# Side chains at a nanobody interface with a Pedobacter response regulator

The target was a response regulator transcription factor from Pedobacter, possibly a single domain of it: MNKTIFLLEDDPDISDILAYVLDNSGYRVKATARVSDFCSDIEEQSPDLIILDIMLPDGNGIDVCSKIKHEKKWKNIPVIMMSAAYSAKDNICDQCGADGFISKPFDINQLLKRVEALAS

The starting nanobody, numbered sequentially like the target, was: EVQLVESGGGLVQAGGSLRLSCVASGIIDDNHLMAWYRQPPGNERDWVATIFGTITLYADSVKGRFTVSRDNAKNTLYLQMNSLEPEDTATYYCWDYDRDIWGQGTLVTVSS

Every structure and effect described here came from computational prediction, and none was measured.

## The CDR2 face and the CDR3 loop

Following N31D+T50L+I55L+Y58A, the target was predicted to be bound worse than by the parent, the best design so far. Binder Leu50 packed against target Ile17 and Ile108, where threonine had only grazed Ile108. Asp31 kept the backbone hydrogen bond to target Tyr20, Leu55 stayed on target Asp13 and Ile17, and position 58 remained peripheral. These contacts did not explain the decline.

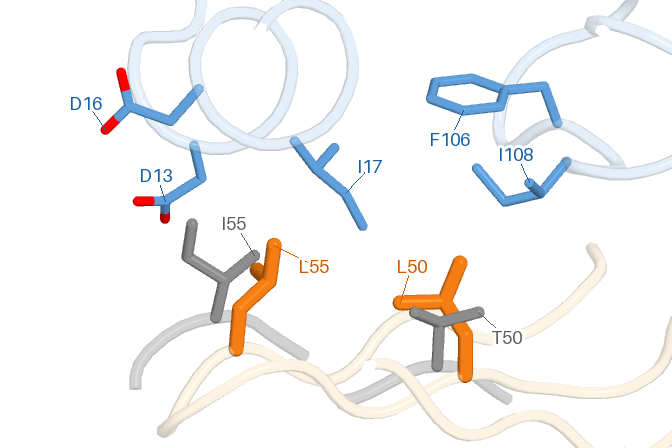
I55L and T50L near target Asp13, Ile17 and Ile108, with old side chains gray, new ones orange and target residues blue. Dashes in these pictures mark polar contacts in a single prediction; the text goes by what most predictions agree on, which may be fewer bonds.

With T50V+D98E, binding was expected to decrease relative to the parent. Binder Val50 only brushed target Ile17 and Ile108, while Glu98, like the shorter aspartate, packed against target Tyr20 and hydrogen-bonded to it. No lost contact accounted for the result.

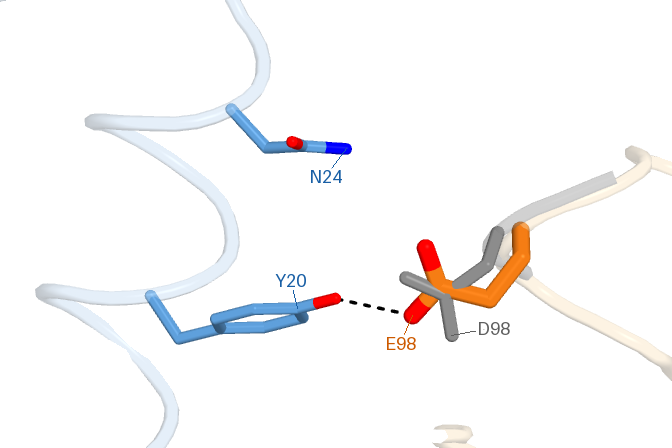
D98E beside target Tyr20 and Asn24.

H32T+L57M+Y97F+D98E made the nanobody a better predicted binder, and this variant became the parent. In CDR2, flexible Met57 extended leucine's contact with target Ile17 to Pro105 and Phe106. In CDR3, Phe97 gave up tyrosine's hydrogen bond to the target Val21 backbone, but stayed against Tyr20, Val21 and Asn24 and reached Leu112. Binder Glu98 kept only its hydrogen bond to target Tyr20, and position 32 made no steady contact. Broader nonpolar packing plausibly helped, although no substitution was isolated.

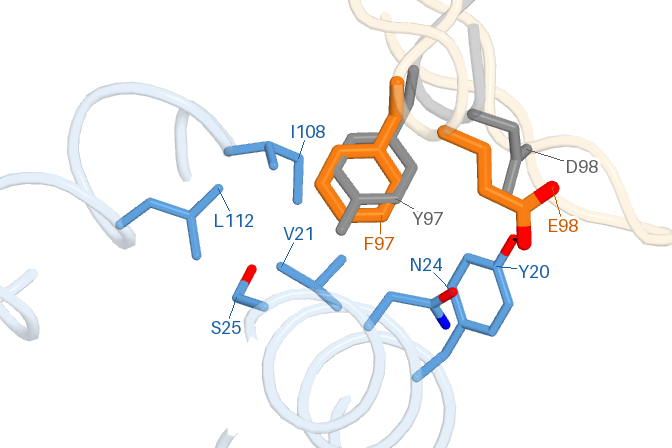
Y97F and D98E near target Tyr20, Val21, Asn24 and Leu112.

Between the parent and I55N+F97Y, the better predicted binder was the parent, by a wide margin. Binder Tyr97 retained the ring's packing and added hydrogen bonds to target Ser25 and the Val21 backbone. Asn55 still lay on target Asp13 and Ile17, but placed an amide against a hydrocarbon side chain. Polar groups shed water on binding, and the new bonds may not have repaid that cost.

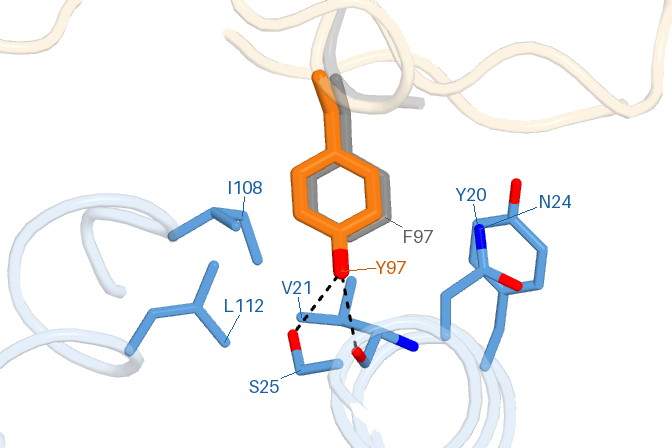
F97Y beside target Val21, Ser25 and Leu112.

## Around the target's Ile17 and Tyr20

Following L33E+I55V+Y58L+F97Y, the target was predicted to be bound far worse, and no reliable binding arrangement emerged. In the parent, binder Leu33 lay against target Tyr20, so glutamate would have brought charge to a nonpolar contact. Shortening Ile55 and restoring the hydroxyl at 97 also altered contacting side chains, leaving the cause unresolved.

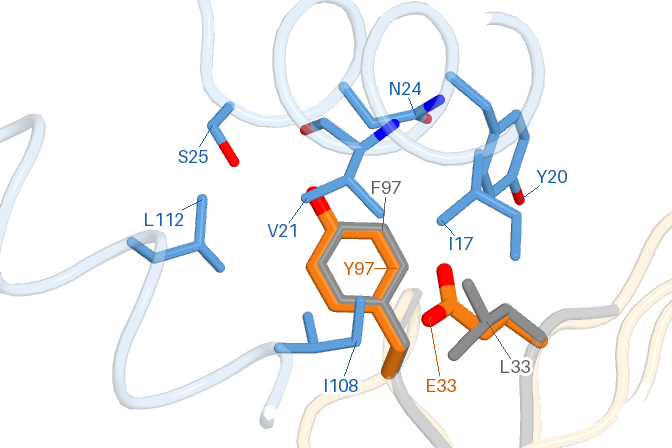
F97Y and L33E laid onto the parent's pose, near target Ile17, Tyr20 and Val21.

Once F52H+I55E+M57L+Y58S was introduced, expected binding fell sharply, and the nanobody could not be placed with confidence. Binder Phe52, Ile55 and Met57 had all rested on target Ile17. Histidine and glutamate made that cover more polar, and Glu55 may also have been repelled by target Asp13.

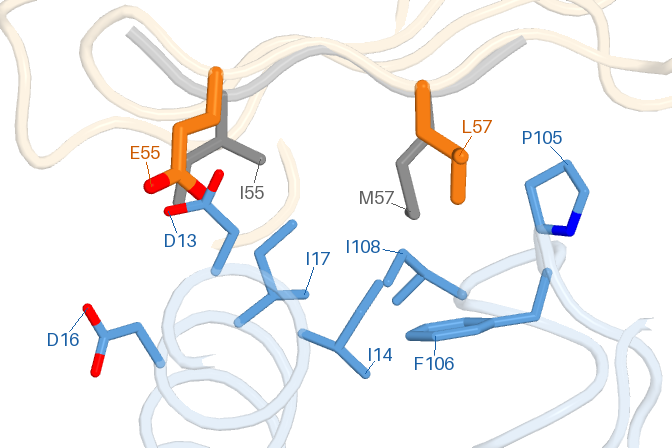
M57L and I55E laid onto the parent's pose, near target Asp13, Ile17 and Phe106.

I55H+W95H made the nanobody a much poorer predicted binder. Its His55 kept the Ile17 contact and formed hydrogen bonds to target Asp13 and Asp16, while its Asp60 came against target Pro105. However, binder Trp95 had packed on target Ile108 and Asn109, and the smaller histidine only skimmed Asn109. Losing that broad aromatic surface probably outweighed the new bonds.

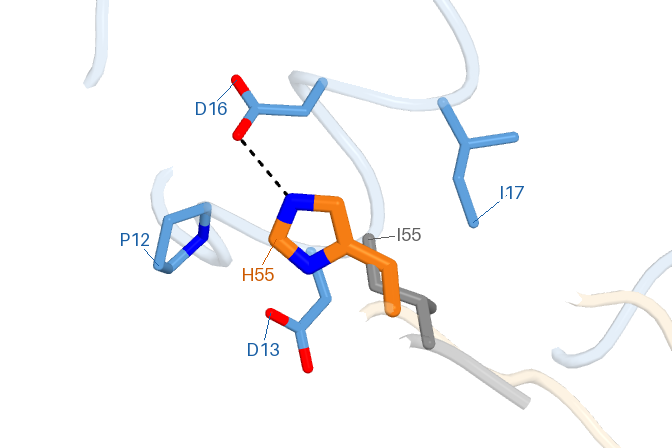
I55H beside target Asp13, Asp16 and Ile17.

Of the parent and L33F+F52Y+I55L+F97Y, the parent was predicted to bind far better, and the variant had no dependable pose. Binder positions 33, 52 and 97 all bordered target Tyr20, and each grew larger, while Ile55 changed its branching. Crowding around the target's ring was one possible explanation.

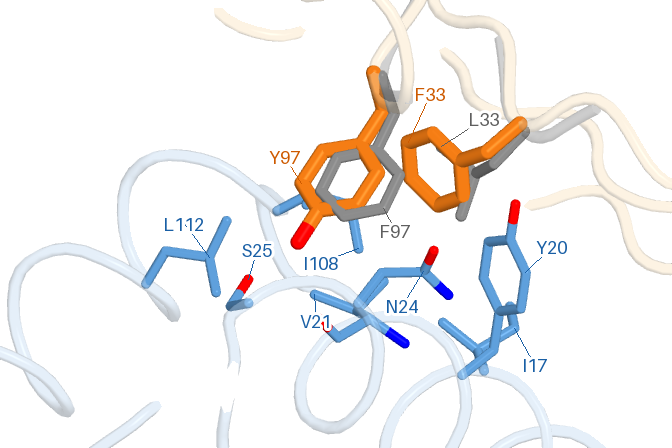
F97Y and L33F laid onto the parent's pose, around target Tyr20 and Val21.

Following M57Y+F97Y, the target was predicted to be bound far worse than by the parent. Binder Tyr57 touched target Ile17 and Phe106 but lost methionine's contact with Pro105, perhaps because a rigid ring adapted less easily. Tyr97 again hydrogen-bonded to target Ser25 and the Val21 backbone, so these bonds once more failed to secure an improvement.

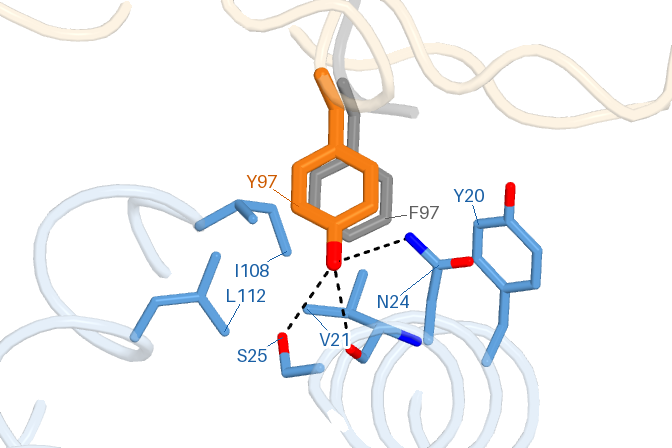
F97Y near target Val21, Asn24 and Ser25.

With N31Q+F52V+F97T+E98L, binding was expected to drop steeply, and the complex was too uncertain to interpret. All four binder positions had contacted target Tyr20. Valine and threonine removed two aromatic rings, and leucine could not reproduce the side-chain hydrogen bond of Glu98, which probably left too little to hold that tyrosine.

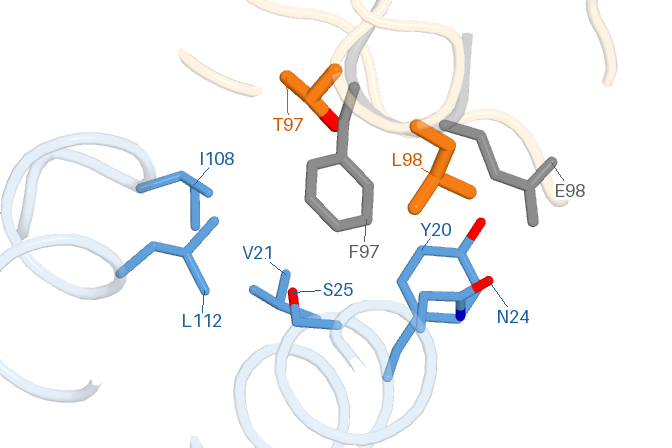
F97T and E98L laid onto the parent's pose, near target Tyr20, Val21 and Asn24.

N31G+L33F+F52Y+F97I made predicted binding far weaker, again without a trustworthy pose. The binder's contacts with target Tyr20 were reshaped through a more flexible backbone at 31, added bulk at 33 and 52, and a branched chain replacing the flat ring at 97. Shape may have mattered as much as hydrophobicity.

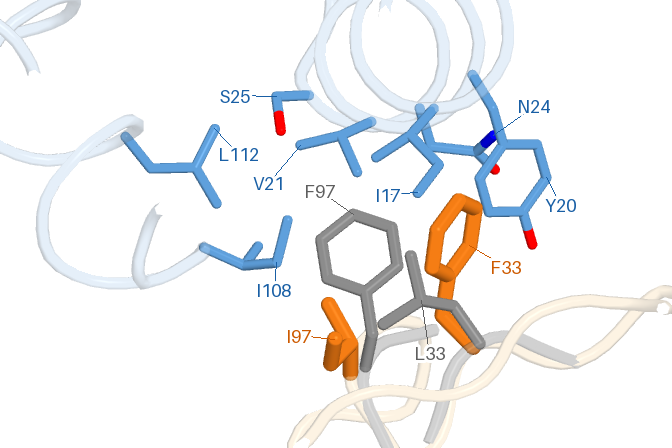
F97I and L33F laid onto the parent's pose, near target Ile17, Tyr20 and Val21.

## The acidic edge and the central contacts

Between the parent and F52W+T54H, the better predicted binder was the variant, which became the new parent. Binder Trp52 kept phenylalanine's packing on target Ile17 and Tyr20 and extended it to Asp16. His54 hydrogen-bonded to target Asp13, where threonine had made no steady contact. Binder Leu33 gained target Ile17 as Met57 lost it, and Phe97 lost target Leu112. The pair plausibly helped by engaging the acidic edge while preserving the main nonpolar side chains, though their contributions could not be separated.

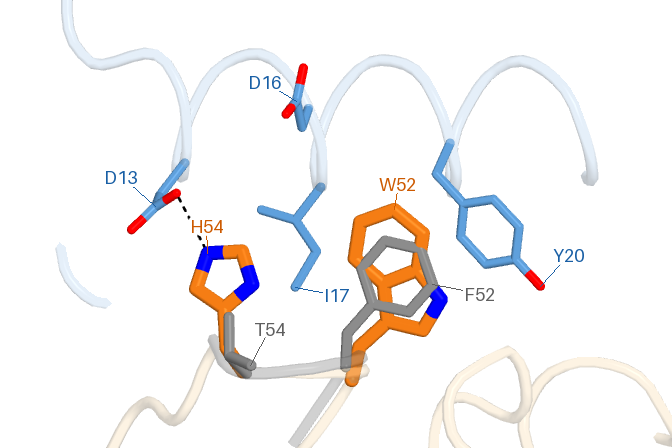
F52W and T54H beside target Asp13, Asp16, Ile17 and Tyr20.

Following T50I+M57T+W95V+F97L, the target was predicted to be bound far worse, with no settled pose. In the parent, binder Met57 covered target Pro105 and Phe106, while Trp95 and Phe97 both contacted target Ile108. Shrinking all three probably removed more packing than a larger residue at 50 could supply.

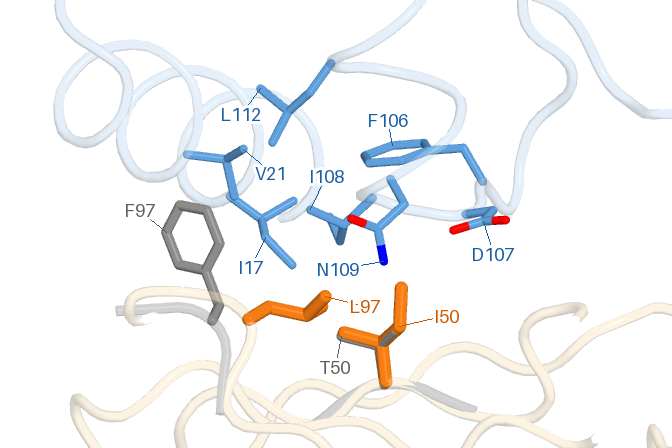
F97L and T50I laid onto the parent's pose, near target Ile17, Val21 and Ile108.

Once L33E+T50S was introduced, expected binding decreased greatly, and the nanobody's placement became uncertain. Binder Leu33 had packed on target Ile17 and Tyr20, whereas Thr50 had made only glancing contacts. Charge at 33 was therefore the likelier cause, consistent with the earlier Glu33 variant.

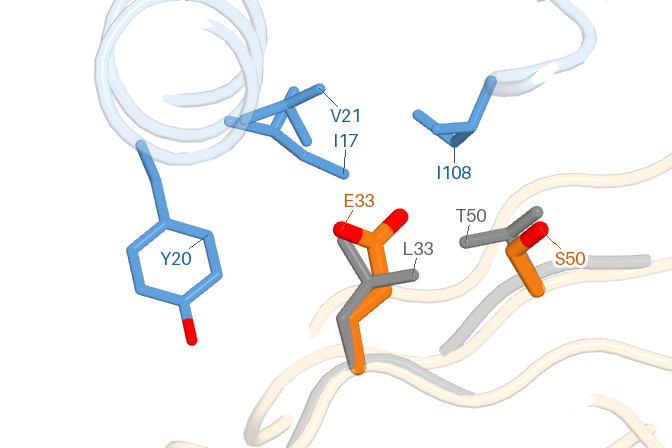
L33E and T50S laid onto the parent's pose, near target Ile17, Tyr20 and Ile108.

L33F+F97Y made the nanobody a far poorer predicted binder, with no credible docking arrangement. Both substitutions enlarged binder side chains that met target Tyr20, possibly overfilling a close fit. Every variant carrying either L33F or F97Y had fared badly, but neither substitution was tested alone.

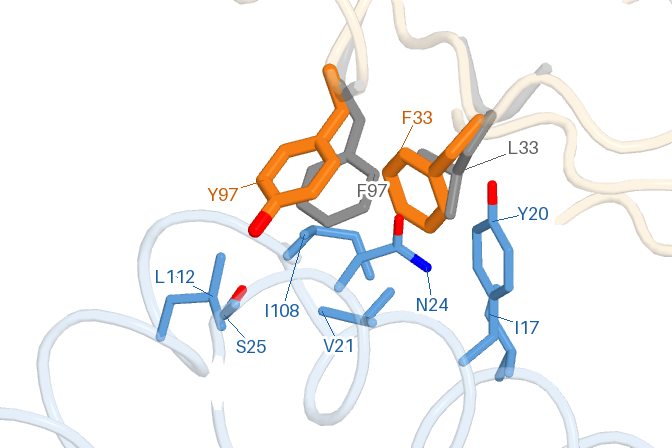
F97Y and L33F laid onto the parent's pose, beside target Ile17, Tyr20 and Val21.

Of the parent and I55D+E98D, the parent was the far better predicted binder, and the variant lacked a reliable pose. Binder Asp55 would have set a negative charge against target Asp13 and Ile17. This seemed the likelier problem, since aspartate at 98 had hydrogen-bonded to target Tyr20 in the starting design.

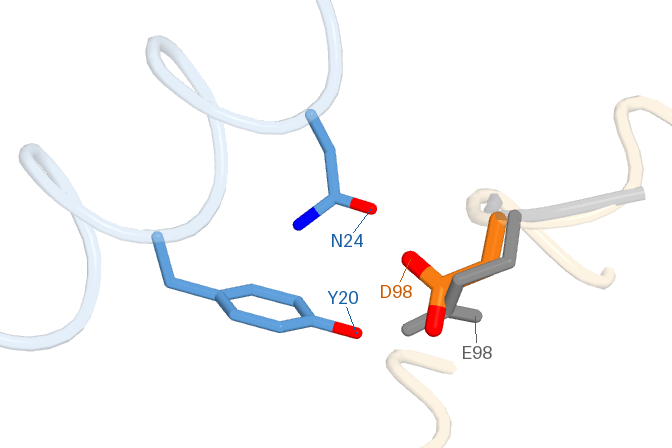
E98D laid onto the parent's pose, near target Tyr20 and Asn24.

## The rim of the binding surface

Following G53R+D100N, the target was predicted to be bound better than by the parent, and both substitutions were kept. Neither binder position made steady target contact before or after, so direct contacts did not explain the gain. Both changes made the nanobody less negative, which might have suited the acidic target, although altered loop shape was also possible.

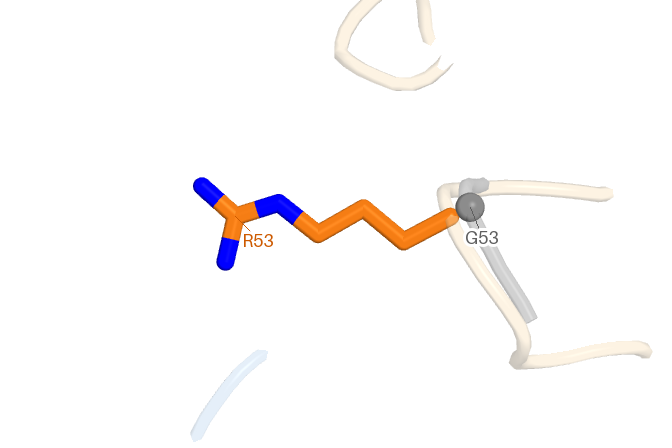
G53R, with no target residue close enough to be drawn.

## What the target wants from a binder

The best design overall combined H32T+F52W+G53R+T54H+L57M+Y97F+D98E+D100N. It had a confidently modelled interface and was predicted to bind far better than the starting nanobody.

Its sequence was: EVQLVESGGGLVQAGGSLRLSCVASGIIDDNTLMAWYRQPPGNERDWVATIWRHITMYADSVKGRFTVSRDNAKNTLYLQMNSLEPEDTATYYCWDFERNIWGQGTLVTVSS

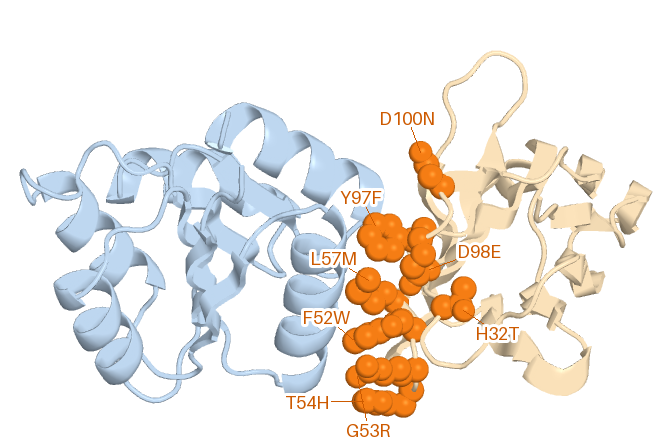
The whole final complex, with the target pale blue, the binder pale orange and side chains that differ from the start shown as orange spheres.

The predictions favored a closely fitted nonpolar surface over the target's helical Ile17, Tyr20, Val21 and Ile108. On the binder, this meant aliphatic side chains at Leu33 and Ile55 and aromatic rings at Trp52, Trp95 and Phe97. Flexible Met57 and framework Trp47 covered the target loop at Pro105 and Phe106.

Polar contacts complemented this packing. Binder His54 hydrogen-bonded to target Asp13, Glu98 and a backbone bond at Asn31 held target Tyr20, and framework Tyr37 bonded to target Asp107 and Asn109. Tyr37 and Trp47 were never varied, so their importance was inferred from contacts alone.

Because substitutions always came in groups, the cautions applied most firmly to combinations. The predictions disfavored variants with charge or a larger ring at binder position 33, polar or acidic residues at 55, smaller side chains at 52 or 95, or a replacement for Phe97. They favored adding hydrogen bonds at the edge of the interface while keeping its nonpolar center intact.